# A helical minibinder against a TolC family protein

The binder covered a long helical surface of a TolC family protein from a Latescibacteria bacterium, where aliphatic and aromatic side chains lay among charged and polar ones. Two helices of the 86-residue minibinder ran along this surface.

Target sequence: MERAIRLEVRTAYINLRTAAERVKLSEKQVESARESYEAALGRYEVGVAPITEVIDAQVALSEGKVNHTRAVYDYLYAKAALDKAIGRTPYVGR

Starting binder: QKKSSSEEELEAYMKLIEILAKEIENLAKLLEELISSGASPEEIQRAYSLYQEAVALFAAVVARAKDDDDDDDDDEVRAARRAASF

Predicted structure:
Amino acid sequence: MERAIRLEVRTAYINLRTAAERVKLSEKQVESARESYEAALGRYEVGVAPITEVIDAQVALSEGKVNHTRAVYDYLYAKAALDKAIGRTPYVGR
Amino acid sequence: QKKSSSEEELEAYMKLIEILAKEIENLAKLLEELISSGASPEEIQRAYSLYQEAVALFAAVVARAKDDDDDDDDDEVRAARRAASF
């Protein structure tokens, strides 16, 4: 019984850590997509890139933002699972 | 005075709802711009798929926020929602 509770807490902790890494990764992906969008816009404004390059970058930036919001939601879900697992095991609070 | 874990979680879900509402509105505007500017069918479809994803995520977060507000003992509901989210 104690081993099963410790496994639940350990699994929830690993899931939370993994979700936190995905939030950080998605933040970097949004920043990279924003930089690419601004670069594409700059090249378009000086006449060395077509508008389609800007449009592609804008859609990619939007995709990054939705993915980041999903990662944050998944993190909150994983945190709730860990909090619940901790609340069920008196030994974790030591 | 401390907030309960449920109150912090609800507050976080409410913030995500606000962010998603703005993301959905921005995607709708992007779709209008793509269509009016004559963007390729591929770009329009990609933006529409993103719009649909944001709406689905919005619905999932709203449902999670309602259940979190209701009861401390809804472990089974939270597990089912996690599976249904993805």
């Amino acid at each position: 019984m104690e081993r099963a509770i410790r496994l639940e807490v350990r699994t929830a902790y690993i899931n939370l850590r993994t979700a936190a890494e995905r939030v950080k990764l998605s933040e970097k992906q949004v920043e990279s997509a924003r930089e690419s969008y601004e670069a594409a816009l700059g090249r378009y404004e000086v006449g060395v890139a077509p508008i389609t390059e800007v449009i592609d970058a804008q859609v990619a930036l939007s995709e990054g933002k939705v993915n980041h919001t999903r990662a944050v939601y998944d993190y909150l879900y994983a945190k709730a699972a860990l909090d619940k697992a901790i609340g069920r095991t008196p030994y974790v609070g030591r | 005075q401390k907030k309960s874990s449920s109150e912090e979680e609800l507050e976080a879900y409410m913030k995500l709802i606000e962010i998603l509402a703005k993301e959905i509105e921005n995607l709708a505007k992007l779709l209008e711009e793509l269509i009016s500017s004559g963007a390729s069918p591929e770009e329009i479809q990609r933006a529409y798929s993103l719009y649909q994803e944001a709406v689905a995520l919005f619905a999932a977060v709203v449902a999670r926020a309602k259940d979190d507000d209701d009861d401390d003992d809804d472990d089974e509901v939270r597990a089912a929602r996690r599976a249904a989210s993805f």

The complexes described here were modeled, and every binding outcome is a prediction, not a measurement. Each variant was made from the best design so far and compared with it. All changes were in the binder.

## E53D

Glu53, in the binder's second helix, packed against target Val66 and formed a salt bridge with target Arg70. Shortening it to aspartate was predicted to destabilize the complex severely. No reliable pose emerged. Aspartate keeps the charge but lacks one methylene, so reach may have mattered.

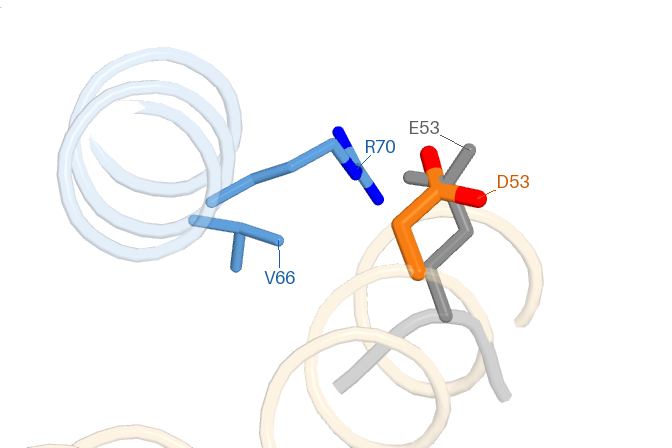
E53D overlaid on the earlier pose near target Val66 and Arg70, with the old side chain gray, the new one orange and target residues blue. Throughout, dashed lines are the polar contacts of just the one model drawn; the text goes by what most predictions agree on, which may be fewer bonds.

## A12M

Ala12, in the binder's first helix, rested against target Leu76. Methionine here was predicted to be strongly deleterious. The binder had no dependable placement, leaving no contacts to explain the result.

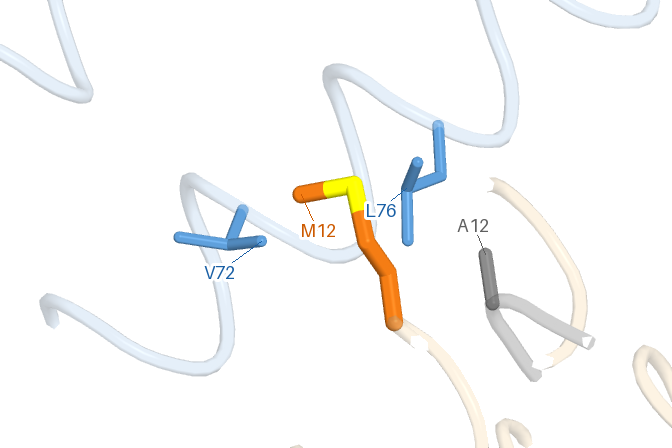
A12M beside target Val72 and Leu76.

## E33K

Glu33, in the first helix, grazed target Gln58. Reversing its charge was predicted to stabilize the complex, and the change was kept. Lys33 also only grazed Gln58. Elsewhere, binder Leu34 gained packing on target Val59, binder Tyr13 lost it on target Tyr73, and binder Glu9 neared the like-charged target Asp83. These mixed shifts offered no clear explanation.

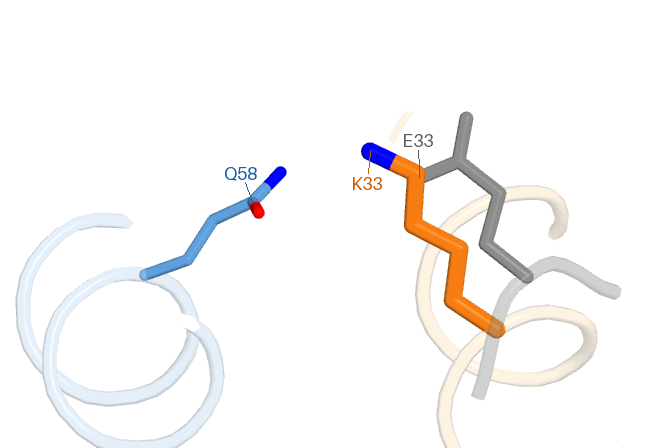
E33K beside target Gln58.

## L50Y and R64V

In the second helix, Leu50 packed against target Glu63, and Arg64 against target Tyr73 and Tyr77. The predicted effect of the pair was a large destabilization. Tyr50 touched target Val59 and hydrogen-bonded to Glu63, but Val64 scarcely reached Tyr73. Lost packing on the tyrosines or the added bulk at position 50 could have been responsible.

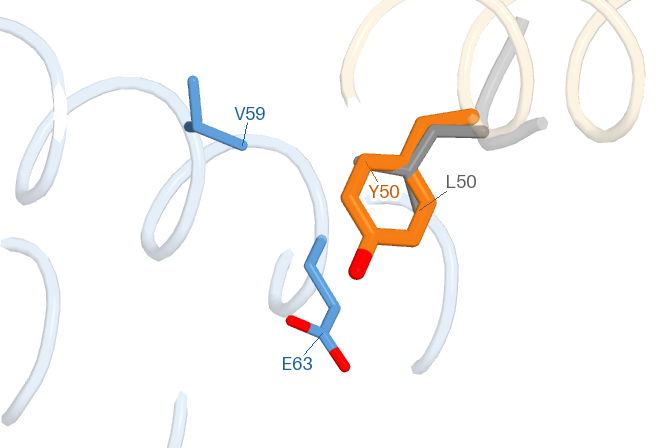
L50Y with target Val59 and Glu63.

## A60E

Ala60, in the second helix, made only glancing contact with target Tyr73. Glutamate was predicted to be beneficial and was carried forward. It formed a salt bridge with target Arg70 and packed against Tyr73, which also regained contact with binder Tyr13. The longer side chain probably served twice, offering methylenes to the ring and a carboxylate to the arginine.

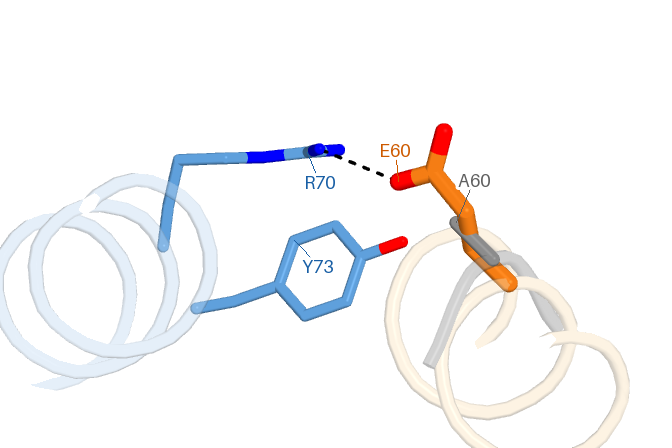
A60E with target Arg70 and Tyr73.

## E9Q

Glu9, early in the first helix, brushed target Ala80. Replacing its acid with an amide was predicted to be neutral, and the change was not kept. Gln9 lightly touched target Leu76, Lys79 and Ala80, suggesting a peripheral position where charge mattered little.

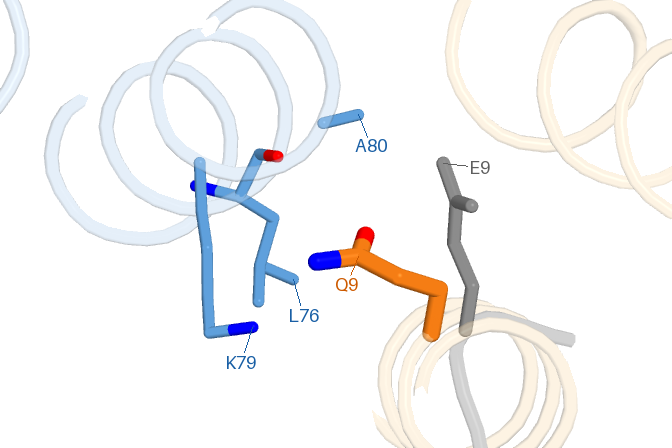
E9Q near target Leu76, Lys79 and Ala80.

## E23D and R64Y

Glu23, in the first helix, packed against target Lys65 and hydrogen-bonded to target Thr69, while binder Arg64 lay on target Tyr73 and Tyr77. Together the changes were predicted to be deleterious. Tyr64 retained both aromatic neighbors, but Asp23 lost the hydrogen bond and most of its packing. The shortened acid was the likelier cause, although it was not tested alone.

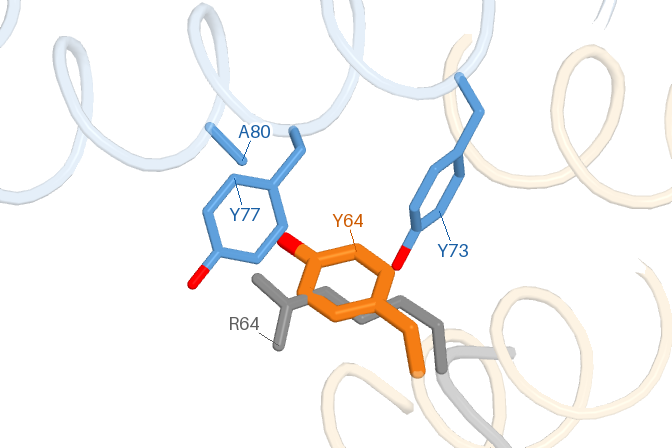
R64Y near target Tyr73, Tyr77 and Ala80.

## L57F

Leu57, in the second helix, sat against target Thr69, Arg70 and Tyr73. Phenylalanine was predicted to leave stability about the same, so leucine stayed. The ring packed on the same residues, while binder Glu23 switched its hydrogen bond from target Thr69 to Ser62. The site apparently had room for a larger hydrophobic group without rewarding it.

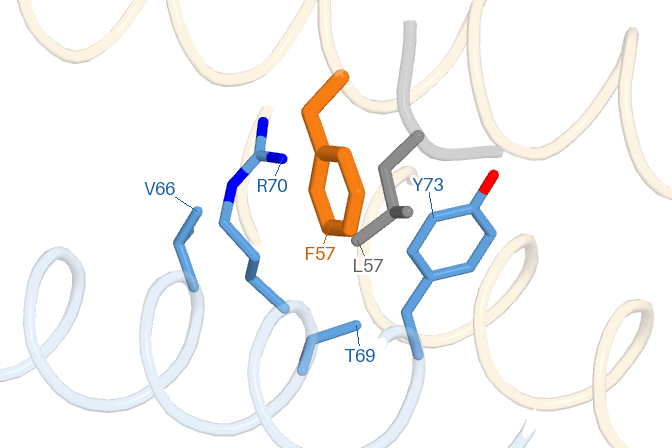
L57F among target Val66, Thr69, Arg70 and Tyr73.

## R46E and L57I

Arg46, in the second helix, packed on target Val59 and paired with target Glu63; binder Leu57 contacted target Thr69, Arg70 and Tyr73. This variant was predicted to destabilize the complex greatly. No trustworthy pose was found. An acid facing Glu63 would replace attraction with repulsion, though isoleucine's branching near the backbone may also have fitted poorly.

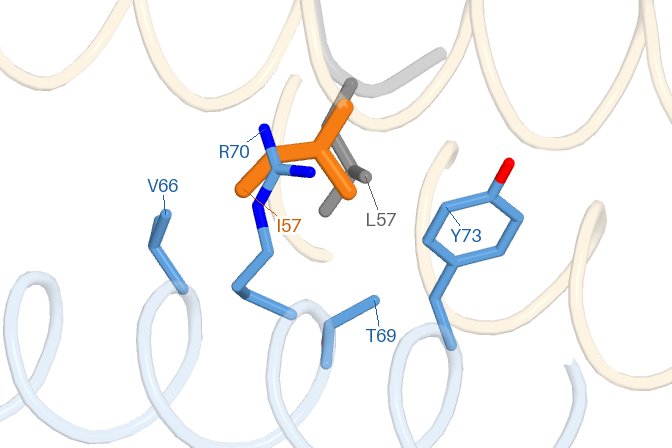
L57I overlaid on the earlier pose, with target Val66, Thr69, Arg70 and Tyr73.

## L57R

Leu57, packed against target Thr69, Arg70 and Tyr73, was next changed alone to arginine. The prediction was strongly deleterious, and the binder's placement became uncertain. A positive charge beside Arg70 probably suited this site much less than the nonpolar leucine or phenylalanine.

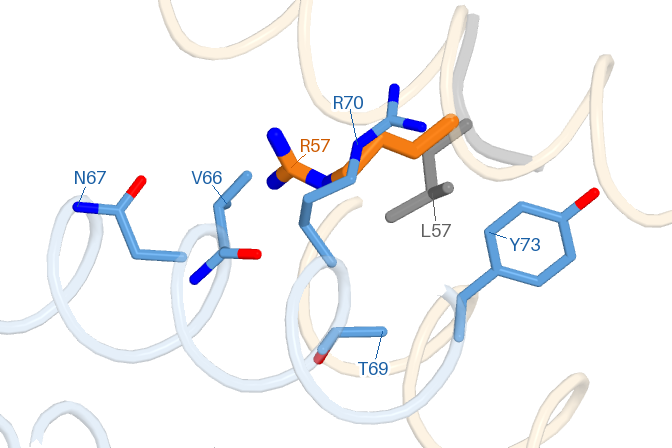
L57R overlaid on the earlier pose, with target Val66, Asn67, Thr69, Arg70 and Tyr73.

## L27Y and K33I

In the first helix, Leu27 lightly touched target Ser62 and Val66, and Lys33 brushed target Gln58. Changing both was predicted to destabilize the complex markedly. The binder adopted a different pose, with Tyr27 grazing target Lys65 and Thr69 and Ile33 on target Tyr73. Either new hydrophobic side chain might have encouraged the shift.

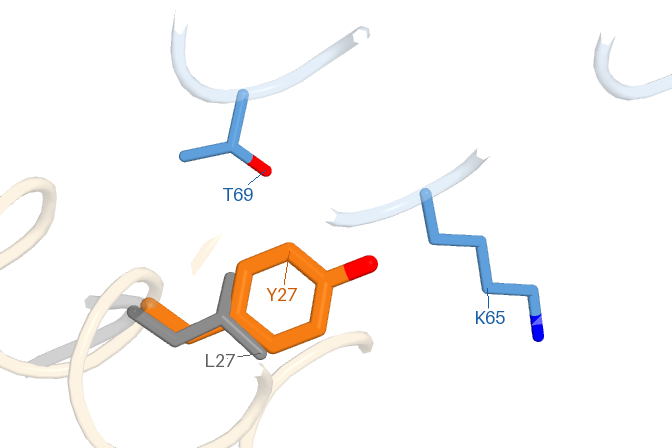
L27Y near target Lys65 and Thr69, with the old binder overlaid on the new pose.

## Y13W and V61G

Binder Tyr13 packed against target Tyr73 and Leu76, and binder Val61 met Tyr73 from the second helix. The combination was predicted to be highly deleterious. Trp13 extended to target Tyr77 and the Gly61 backbone hydrogen-bonded to Tyr73, but binder Leu57 and Arg46 lost some packing. Glycine removes a side chain and tends to weaken helices, while tryptophan may have displaced its neighbors.

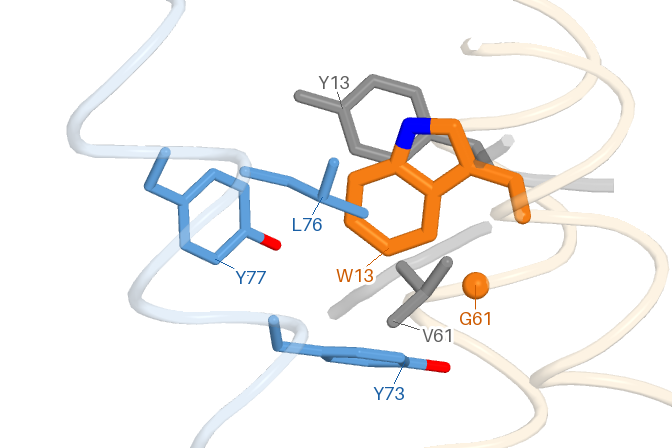
Y13W and V61G with target Tyr73, Leu76 and Tyr77.

## E43L and R46K

In the second helix, Glu43 lay near the like-charged target Asp56, and Arg46 contacted target Val59 and Glu63. These changes were predicted to stabilize the complex, and both were retained. Leu43 packed on Val59, while Lys46 preserved the packing and the salt bridge to Glu63. Trading repulsion for hydrophobic contact plausibly helped, but the two contributions were not separated.

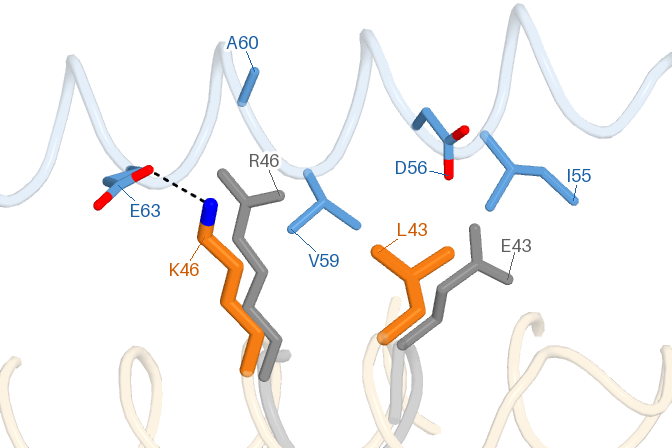
E43L and R46K with target Ile55, Asp56, Val59, Ala60 and Glu63.

## S5N and L30N

Binder Ser5 had no persistent target contact, whereas Leu30, in the first helix, packed on target Gln58 and Val59. Asparagine at both positions was predicted to be deleterious. Asn5 just reached target Asp83, Asn30 only skimmed target Gln58 and Ser62, and binder Arg64 approached the like-charged target Lys84. Losing the nonpolar cover over Val59 was a likely cost.

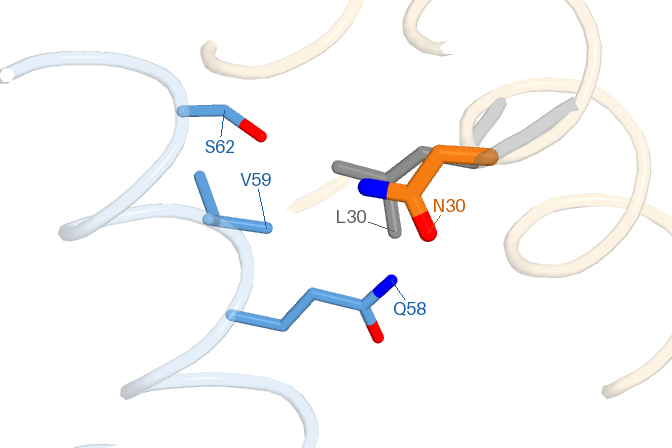
L30N near target Gln58, Val59 and Ser62.

## S37L and K66E

Ser37, late in the first helix, grazed target Ile55; Lys66, in the second, had no lasting target contact. The pair was predicted to be beneficial and joined the best design so far. Leu37 lightly touched target Ile51 and Ile55, while Glu66 made no steady contact. Binder Leu34 and Leu43 gained packing on target Val59 and Asp56, respectively. A snugger fit at this end may have helped, though neither change could be credited alone.

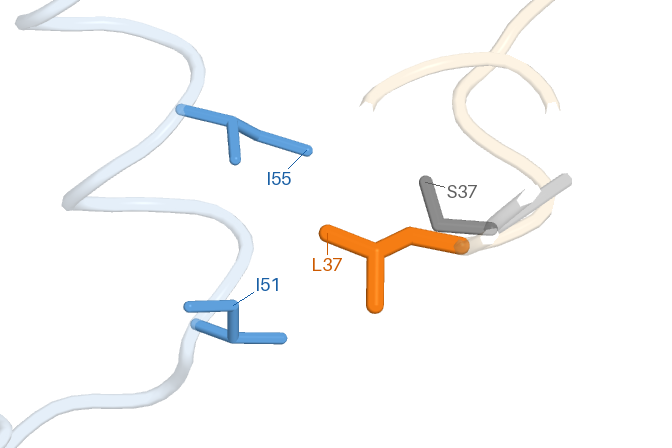
S37L beside target Ile51 and Ile55.

## A12E and R64Q

Binder Ala12 touched target Leu76, and binder Arg64 packed against target Tyr73 and Tyr77. The predicted effect was neutral, and neither change was adopted. Glu12 and Gln64 kept those contacts. The tolerance of glutamate suggested that size alone did not explain the earlier methionine result.

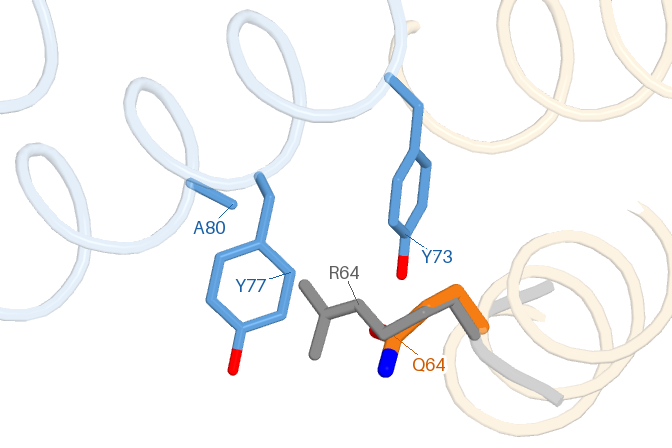
R64Q near target Tyr73, Tyr77 and Ala80.

## L16I and L43V

Leu16, in the first helix, packed on target Val72, Tyr73 and Leu76; binder Leu43 now covered target Ile55, Asp56 and Val59. This variant was predicted to destabilize the complex. Ile16 kept its partners, but Val43 only brushed Asp56 and Val59. Lost reach at position 43 seemed the likelier cause, though both replacements also favor helices less than leucine does.

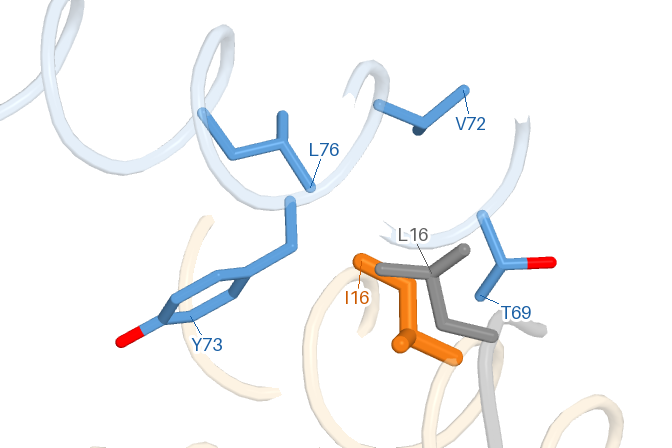
L16I among target Thr69, Val72, Tyr73 and Leu76.

## Q45N and R64Q

Gln45, in the second helix, had no regular target contact, while binder Arg64 lay against target Tyr73 and Tyr77. Stability was predicted to be essentially unchanged, and the pair was set aside. Asn45 stayed off the interface and Gln64 again packed on both rings, suggesting that position 64 did not need a charge.

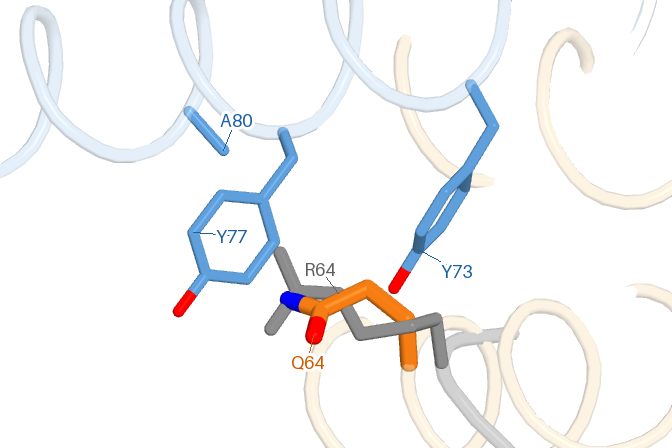
R64Q with target Tyr73, Tyr77 and Ala80.

## L16V and I35K

Binder Leu16 contacted target Val72, Tyr73 and Leu76, whereas Ile35, also in the first helix, had no steady target partner. These changes were predicted to be neutral and were not retained. Val16 only grazed target Thr69, Val72 and Leu76, and Lys35 remained outside the interface. The contacts did not explain why looser packing was tolerated.

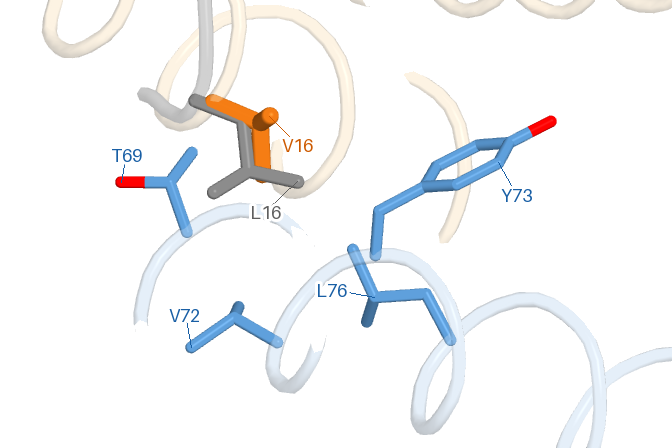
L16V near target Thr69, Val72, Tyr73 and Leu76.

## The resulting design

The best design overall carried E33K, S37L, E43L, R46K, A60E and K66E. It was predicted to form a much more stable complex than the starting binder, with a confidently modeled interface. In this model, binder Lys33 hydrogen-bonded to target Gln58, and target Arg70 paired with binder Glu60 rather than Glu53.

Final binder: QKKSSSEEELEAYMKLIEILAKEIENLAKLLEKLISLGASPELIQKAYSLYQEAVALFAEVVARAEDDDDDDDDDEVRAARRAASF

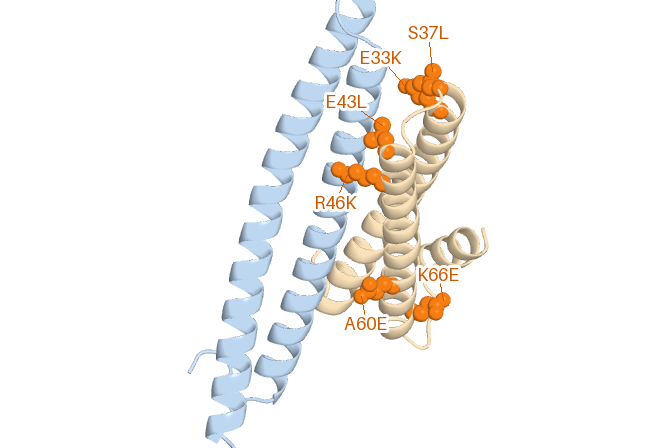
The whole final complex, with the target pale blue, the binder pale orange and side chains that differ from the start as orange spheres.

## What the target wants from a binder

The predictions favored nonpolar packing along both helices. Binder leucines 30, 34 and 43 covered the region around target Ile55 and Val59, with Leu50 and Leu20 toward the middle. Binder Tyr13, Leu16, Leu57 and Val61 gathered around target Tyr73. Position 57 accepted leucine or phenylalanine, and position 64 accepted arginine or glutamine against the target's tyrosines.

Among polar residues, the predictions favored a positive side chain at binder position 46 facing target Glu63, lysine at 33 near target Gln58, and glutamate at 60 facing target Arg70. Full-length glutamate was preferred at 53, and probably at 23 beside target Lys65 and Thr69.

The clearest changes to avoid were aspartate at 53, methionine at 12 and arginine at 57. Evidence from paired changes also argued, less directly, against acids facing target Asp56 or Glu63, and against shorter side chains at binder positions 30, 43 and 61.